# A nanobody at the pocket of a peptidylprolyl isomerase

The starting design is a nanobody that reaches with its CDR3 loop into a hydrophobic pocket of a eukaryotic peptidylprolyl isomerase. All structures and outcomes here are model predictions, and experiments might show something different.

Target sequence: MLSSLRSSRALQSTLVQCFKSRAASQQAAMGVTVETINGQNGDQATYPKKGQTVSVHYTGTLTDGTKFDSSRDRGKPFQFKIGAGEVIKGWDEGVAQMSLGQRATLTCSPDYAYGKKGHPGVIPPNSTLKFDVELLGMK

Starting nanobody: EVQLVESGGGLVQPGRSLTLSCAASGSEGDFTHQGWYRQAPGKQRELVAAINAGGPYYADSVKGRFTISRDNAKNSIYLQMNSLRPEDTALYYCARYNLLKTDDDYWGQGTQVTVSS

Predicted complex (target, then binder):
């Protein structure tokens, strides 16, 4: 019965990430994690589908807390077509896991962000990035 | 399309100043950053200064000497370059980009700055 996998999948997904030490050795190649901020779980029902235009607010920081970008500072939500490669990979995969109204920290490994190149003057090489993202809508 | 046109480059003596200008024209793009990059002969293109809603960023090599500014009414950015040194010699490009998007970088053709006795 595949419904048991759904409960086990949450544990197996955690166990796959925690106990598959091979995944830890590949963490720079694998990754975005999504952690809800302050219990703001969203509706837990409406998730973006590939090809939809999503609207978010975000604040991006380096691991030392240095802010490098924020739509909140601009006062205008950022929009992109999810699953289309329009944005860094950590966002295409991470925002897809968020439900409407959720606010979460996305932690993106370098391979899911700007890699060993970084973005000179803004993102150092091999940077793990954190994004405080709020999913505002999709259409 | 957005077109970016740099101006203000030239030959100057060490210790002097120049102001670079970058005017944008064409269709509005979805960008979050504007900035100045430079490329010296035989070197990779490097960020010099960038500006977004949160304020300016500068490369360490130019902090205190260069100032980026923006005039939204003229759809332009500027780079004030003071206390120029021979190592500032490069082709200077302006750019507009969305840091998160992979395909929205716009670049000018560049303006040459040469600092030499």

Numbering runs sequentially along each chain, without an antibody scheme. The binder's Leu99 and Leu100 occupy the pocket, their CDR3 neighbors line its rim, and CDR1 and CDR2 lean against a short target helix. Each step makes substitutions in the running best, initially this design.

## The CDR3 tip and its flanks

Step 1 is T102E. The binder's Thr102 hydrogen-bonds to the backbone of target Gly85 and Glu86 and rests on Val87. The variant comes out behind in the prediction, with no reliable pose. A negative charge beside target Glu86 is a plausible cause.

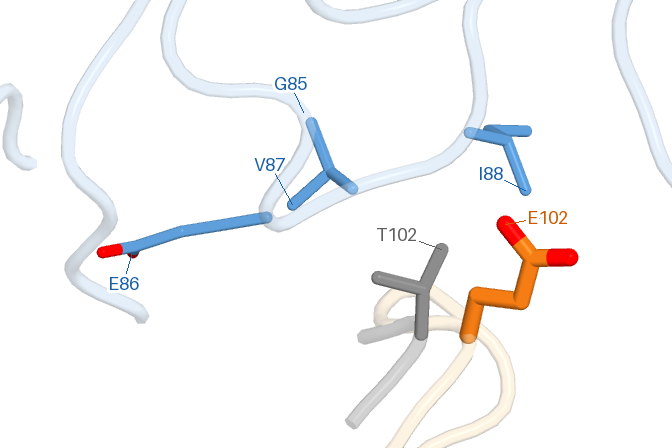
T102E beside target Gly85, Glu86 and Val87, with the old side chain gray, the new one orange and target residues blue. These views use one predicted model apiece and draw its polar contacts as dashes; some don't hold up in repeat predictions, and the text doesn't count them.

Step 2 is L99F/K101L. Leu99 touches target Phe68, Asp69, His119 and Val122, while the binder's Lys101 lies against target Phe78 and Glu86. The pair is computed to be unfavorable and cannot be placed with confidence. Either added bulk or lost charge could be responsible.

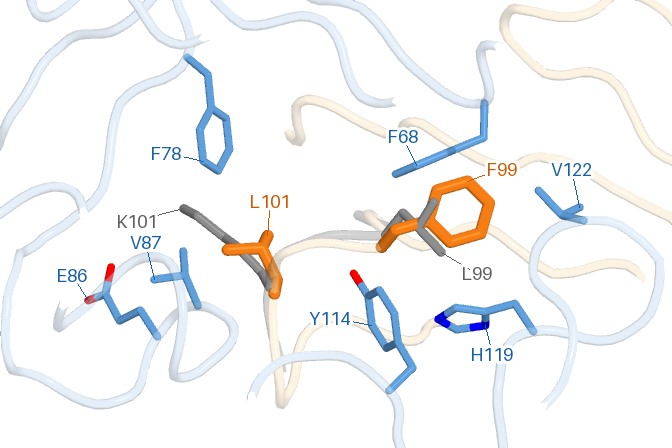
L99F/K101L among target Phe68, Phe78, Glu86, His119 and Val122.

Step 3, L100I/K101H, changes the same lysine along with Leu100, which nestles among target Tyr58, Phe78, Ile88, Trp91 and Phe131. By the model, this design is less likely to bind. Its pose is uncertain. Isoleucine branches nearer the backbone and may fit poorly, but its effect cannot be separated from the histidine's.

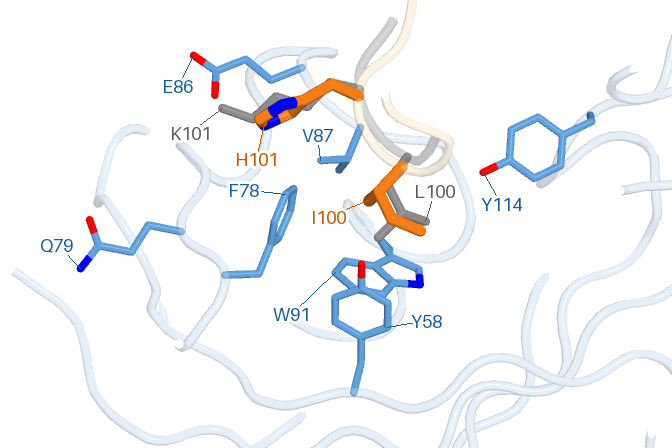
L100I/K101H near target Tyr58, Phe78, Glu86 and Trp91.

## CDR2 and the pocket rim

Step 4 is N52Y/N98S. Asn52 in CDR2 grazes target Phe68 and Asp69, and Asn98 in CDR3 rests on target Phe78. The prediction is essentially unchanged, so the starting design stays. Tyr52 now contacts target Phe68, Ser98 nearly loses Phe78, and several other contacts shift. Gains and losses may cancel.

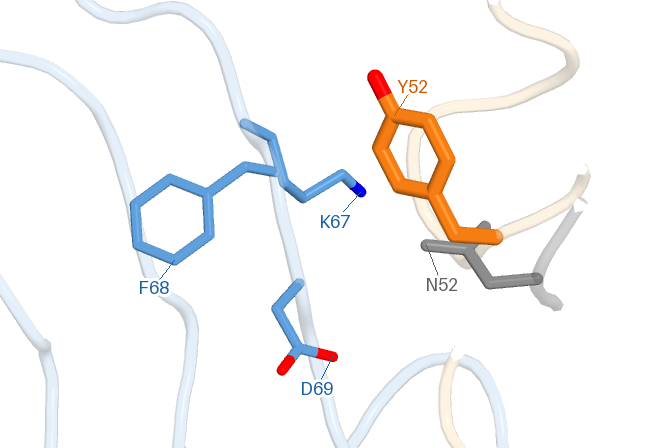
N52Y beside target Lys67, Phe68 and Asp69.

Step 5, K101E, reverses the charge of the lysine lying against target Phe78 and Glu86. It comes out behind in the prediction. No dependable pose emerges, though repulsion from Glu86 is a reasonable inference.

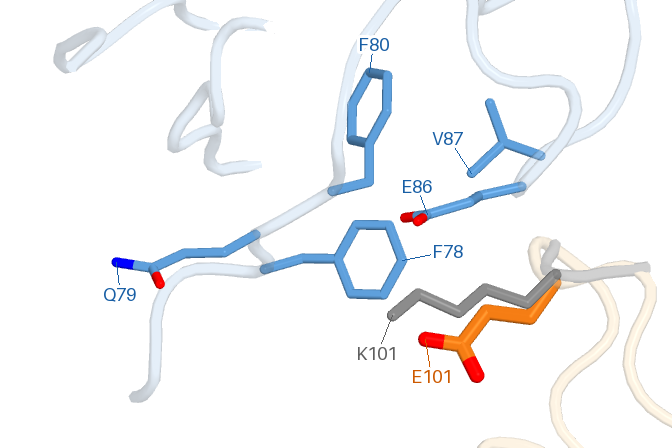
K101E near target Phe78, Gln79 and Glu86.

Step 6 is Y57R, at a CDR2 tyrosine that only brushes target Lys67 and Gly121. The substitution is computed to be favorable and joins the running best. Arg57 hydrogen-bonds to the backbone of target Gly121, while the binder's Lys101 loses its contact with target Glu86. Arginine's long, flexible side chain probably reaches the backbone oxygen more easily than a rigid ring does.

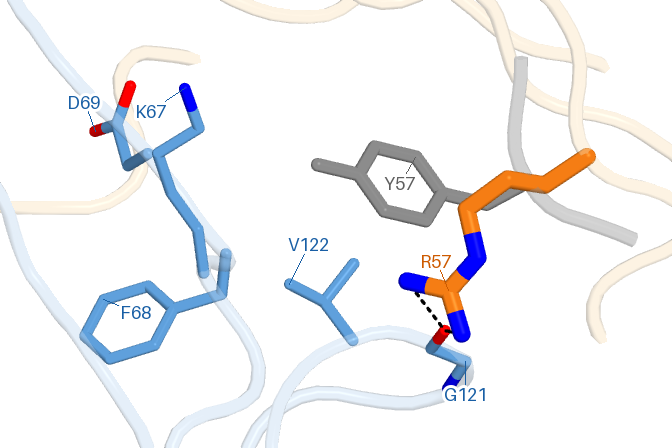
Y57R beside target Lys67, Gly121 and Val122.

## CDR3 between the target's loops

Step 7, Y97L, replaces the CDR3 tyrosine resting on target His119. The model finds the variant less likely to bind and gives it no trustworthy placement. Leucine may lack the flat face that suits a histidine ring.

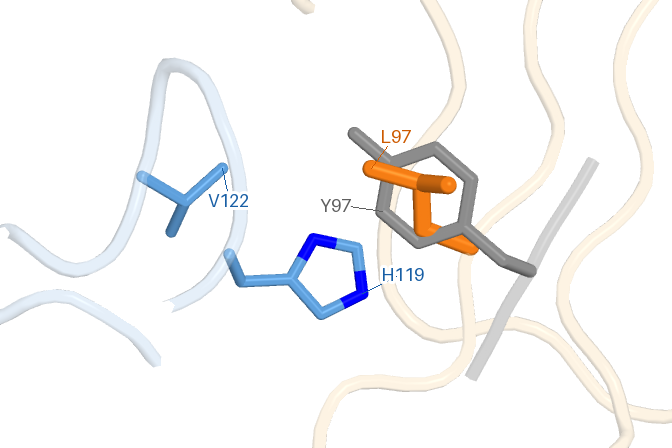
Y97L next to target His119 and Val122.

Step 8 tries T102E with Arg57 present. Thr102 still hydrogen-bonds to target Gly85 and Glu86 and touches Val87. The substitution is again computed to be unfavorable, without a settled pose, which suggests a local mismatch that the CDR2 change does not offset.

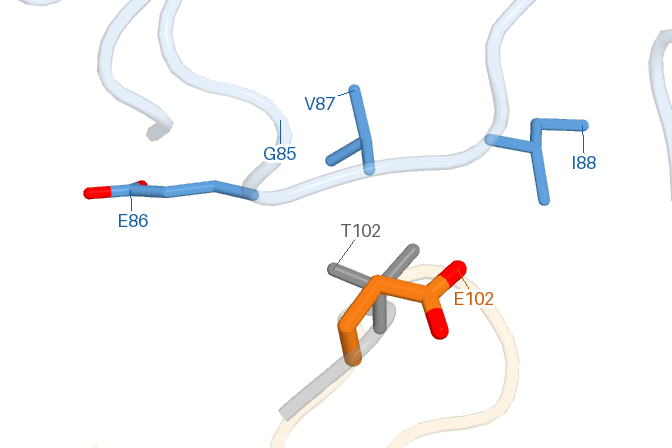
T102E along target Gly85, Glu86, Val87 and Ile88.

Step 9 makes L99F alone. Leu99 is now enclosed by target Phe68, Tyr114, His119, Val122 and Ile123, and its backbone hydrogen-bonds to Tyr114. The prediction puts this variant behind, with its position unresolved. The ring is probably too large or rigid for that space.

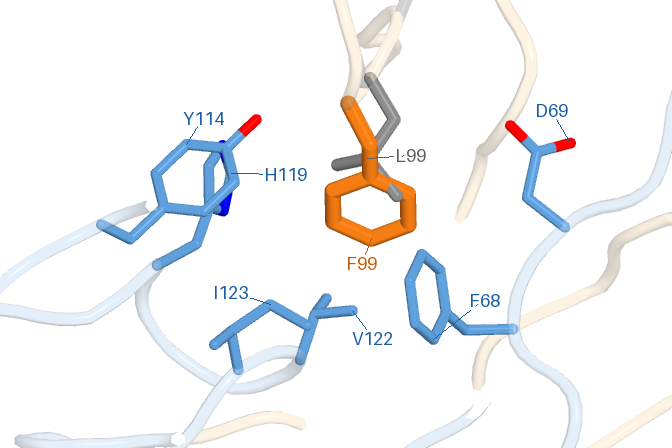
L99F among target Phe68, Tyr114, His119, Val122 and Ile123.

Step 10, D103T, alters a CDR3 aspartate with no lasting target contact. The prediction stays about level, and the substitution is not kept. Threonine makes no steady contact either, which likely explains the indifference.

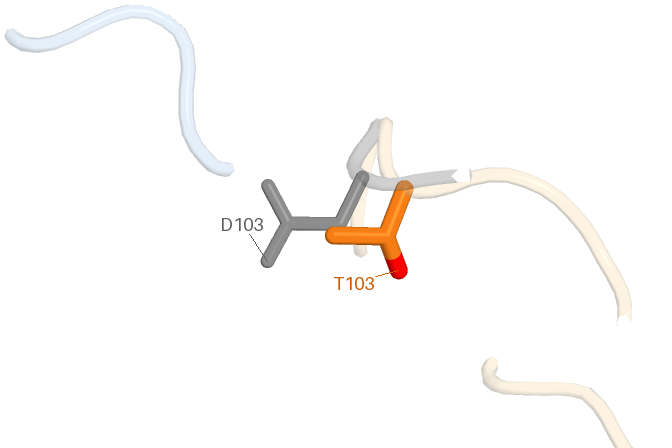
D103T, with no target residue close enough to draw.

Step 11 is Y97F, removing the hydroxyl from the ring against target His119. It comes out ahead in the prediction and is carried forward. Phe97 touches both target His119 and Val122, and the binder's Ala53 picks up a contact with target Asp73. Together with step 7, this suggests that the site prefers a nonpolar aromatic ring.

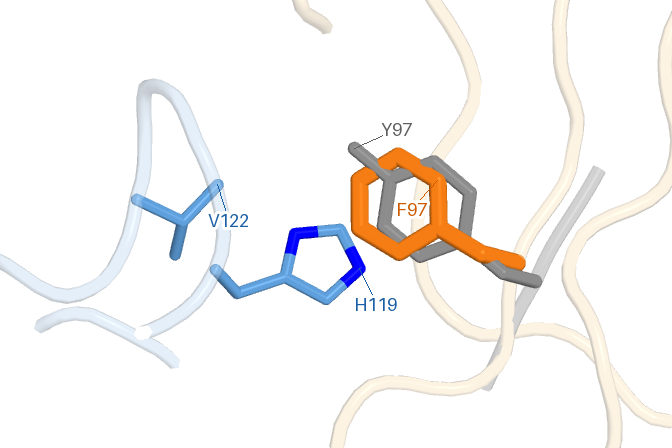
Y97F next to target His119 and Val122.

Step 12, F97S/L99M, changes that ring and the nearby leucine, both touching target His119 and Val122. By the model, the result is far less likely to bind. No convincing pose is found. Losing the ring probably costs hydrophobic contact, although the more flexible methionine may contribute too.

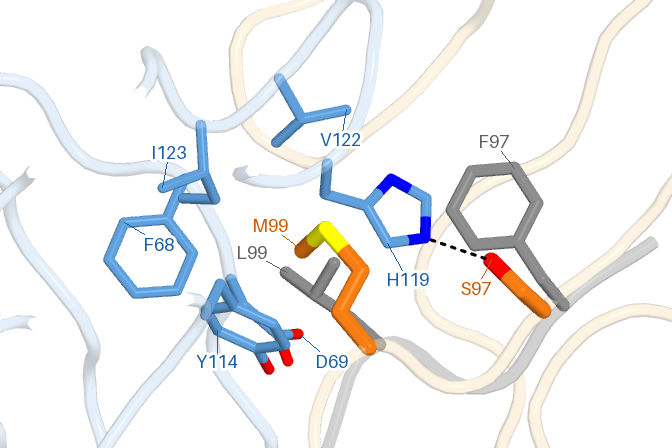
F97S/L99M among target Phe68, Tyr114, His119 and Val122.

Step 13 is L100A/T102K, at the leucine in the aromatic pocket and the threonine bonded to target Gly85 and Glu86. The pair is computed to be strongly unfavorable. Ala100 still touches target Tyr58, Phe78 and Trp91 but loses Phe131 and Ile88, including the backbone hydrogen bond to Ile88. Lys102 keeps the backbone bond to target Glu86 but loses the bond to Gly85. An underfilled pocket and a looser hold on the loop may both matter.

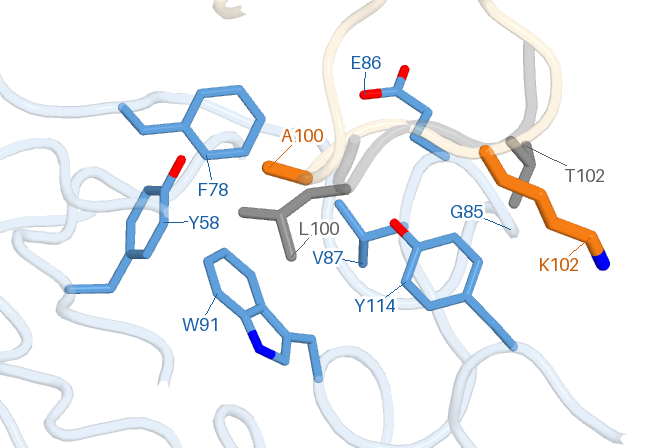
L100A/T102K near target Tyr58, Phe78, Gly85, Glu86 and Trp91.

## Around target Phe78 and the short helix

Step 14 is T32S/N98H. Thr32 in CDR1 rests on target Arg74, and the binder's Asn98 now only skims target Phe78. The pair comes out ahead in the prediction and becomes the running best. His98 lies against target Phe78 and hydrogen-bonds to Tyr58, while Ser32 makes only glancing contacts. Histidine's polar ring seems suited to this spot, but the step does not isolate either substitution.

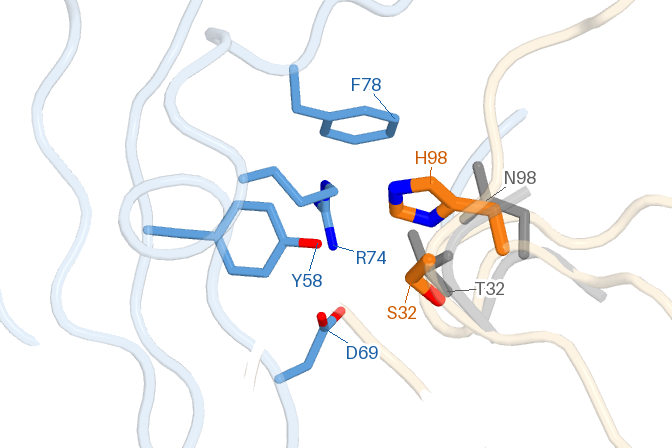
T32S/N98H near target Tyr58, Asp69, Arg74 and Phe78.

Step 15, K101R, keeps the positive charge on the side chain lying against target Phe78. The computed outcome is about the same, so lysine stays. Arg101 retains that contact and adds a salt bridge to target Glu86 and a hydrogen bond to the Gln79 backbone. The contacts do not explain why no gain follows.

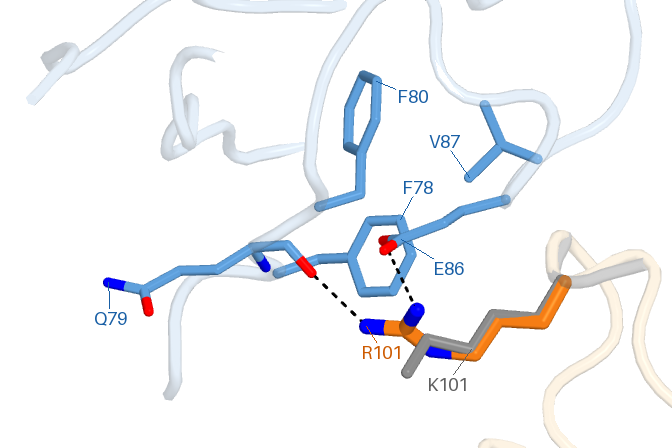
K101R beside target Phe78, Gln79 and Glu86.

Step 16 is A53L, at the CDR2 alanine against target Asp73 and Arg74. The model rates it less likely to bind. Leucine touches the same helix residues, so the contacts give no clear reason. Extra hydrophobic bulk may sit poorly on this charged surface.

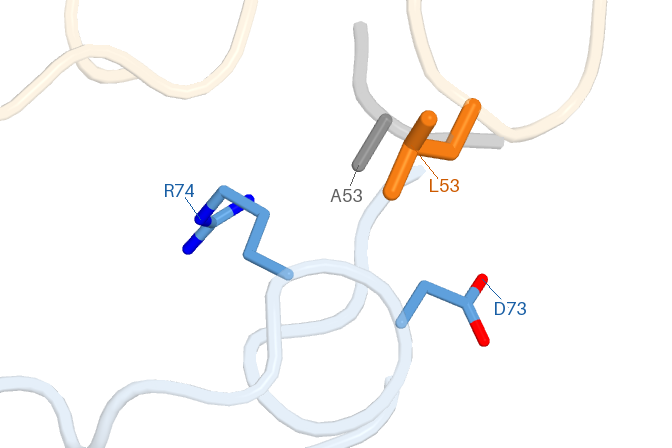
A53L against target Asp73 and Arg74.

Step 17, H98G, removes the side chain that meets target Tyr58 and Phe78. It comes out far behind in the prediction. Gly98 merely grazes target Asp69. Nearby, the binder's Ser32 and Ala53 gain contacts with Asp69, while its His33 loses target Phe68 and Asp69. Both the missing ring and glycine's flexibility may unsettle the interface.

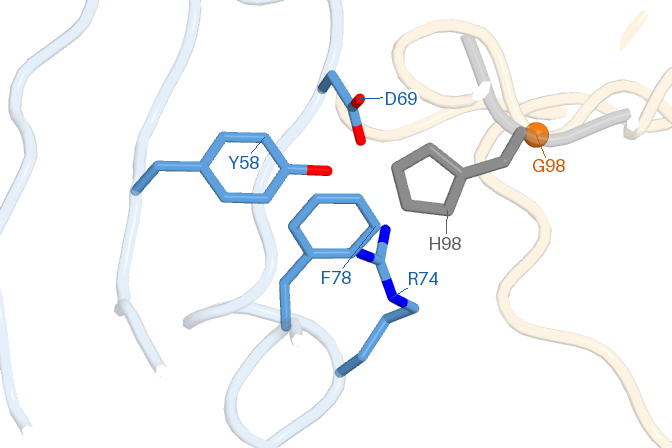
H98G near target Tyr58, Asp69 and Phe78.

## The whole interface

The best design carries T32S/Y57R/Y97F/N98H. It comes out far ahead of the start in the prediction, and its interface is modelled with moderate confidence.

Final nanobody: EVQLVESGGGLVQPGRSLTLSCAASGSEGDFSHQGWYRQAPGKQRELVAAINAGGPRYADSVKGRFTISRDNAKNSIYLQMNSLRPEDTALYYCARFHLLKTDDDYWGQGTQVTVSS

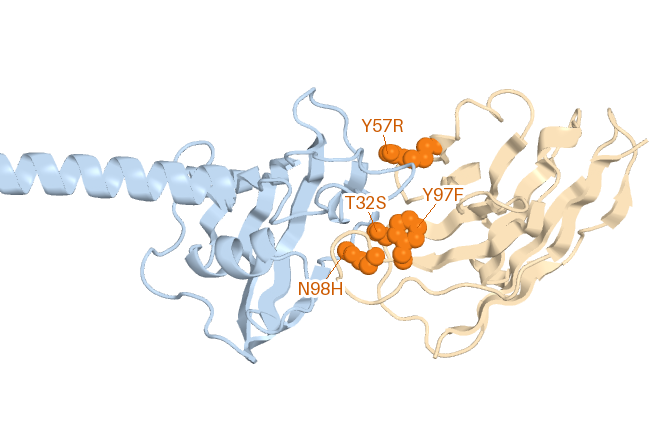
The final complex, with the target pale blue, the binder pale orange and side chains that differ from the start as orange spheres.

The predictions favor a binder whose CDR3 carries the interface. Leu99 and Leu100 fill the hydrophobic pocket and make backbone hydrogen bonds, while the small, polar Thr102 holds the adjoining target loop. Around this core, they favor a nonpolar aromatic ring at binder position 97, histidine at 98 (introduced together with Ser32), and lysine or arginine at 101. In CDR2, they favor a long hydrogen-bond donor, arginine, at 57 and a small side chain at 53.

By the same predictions, a binder should avoid glutamate at 101 or 102 near target Glu86, added bulk at 53 or 99, loss of the ring at 97, and glycine at 98. Reshaping or shrinking Leu100 also looks risky, although that evidence comes only from paired substitutions.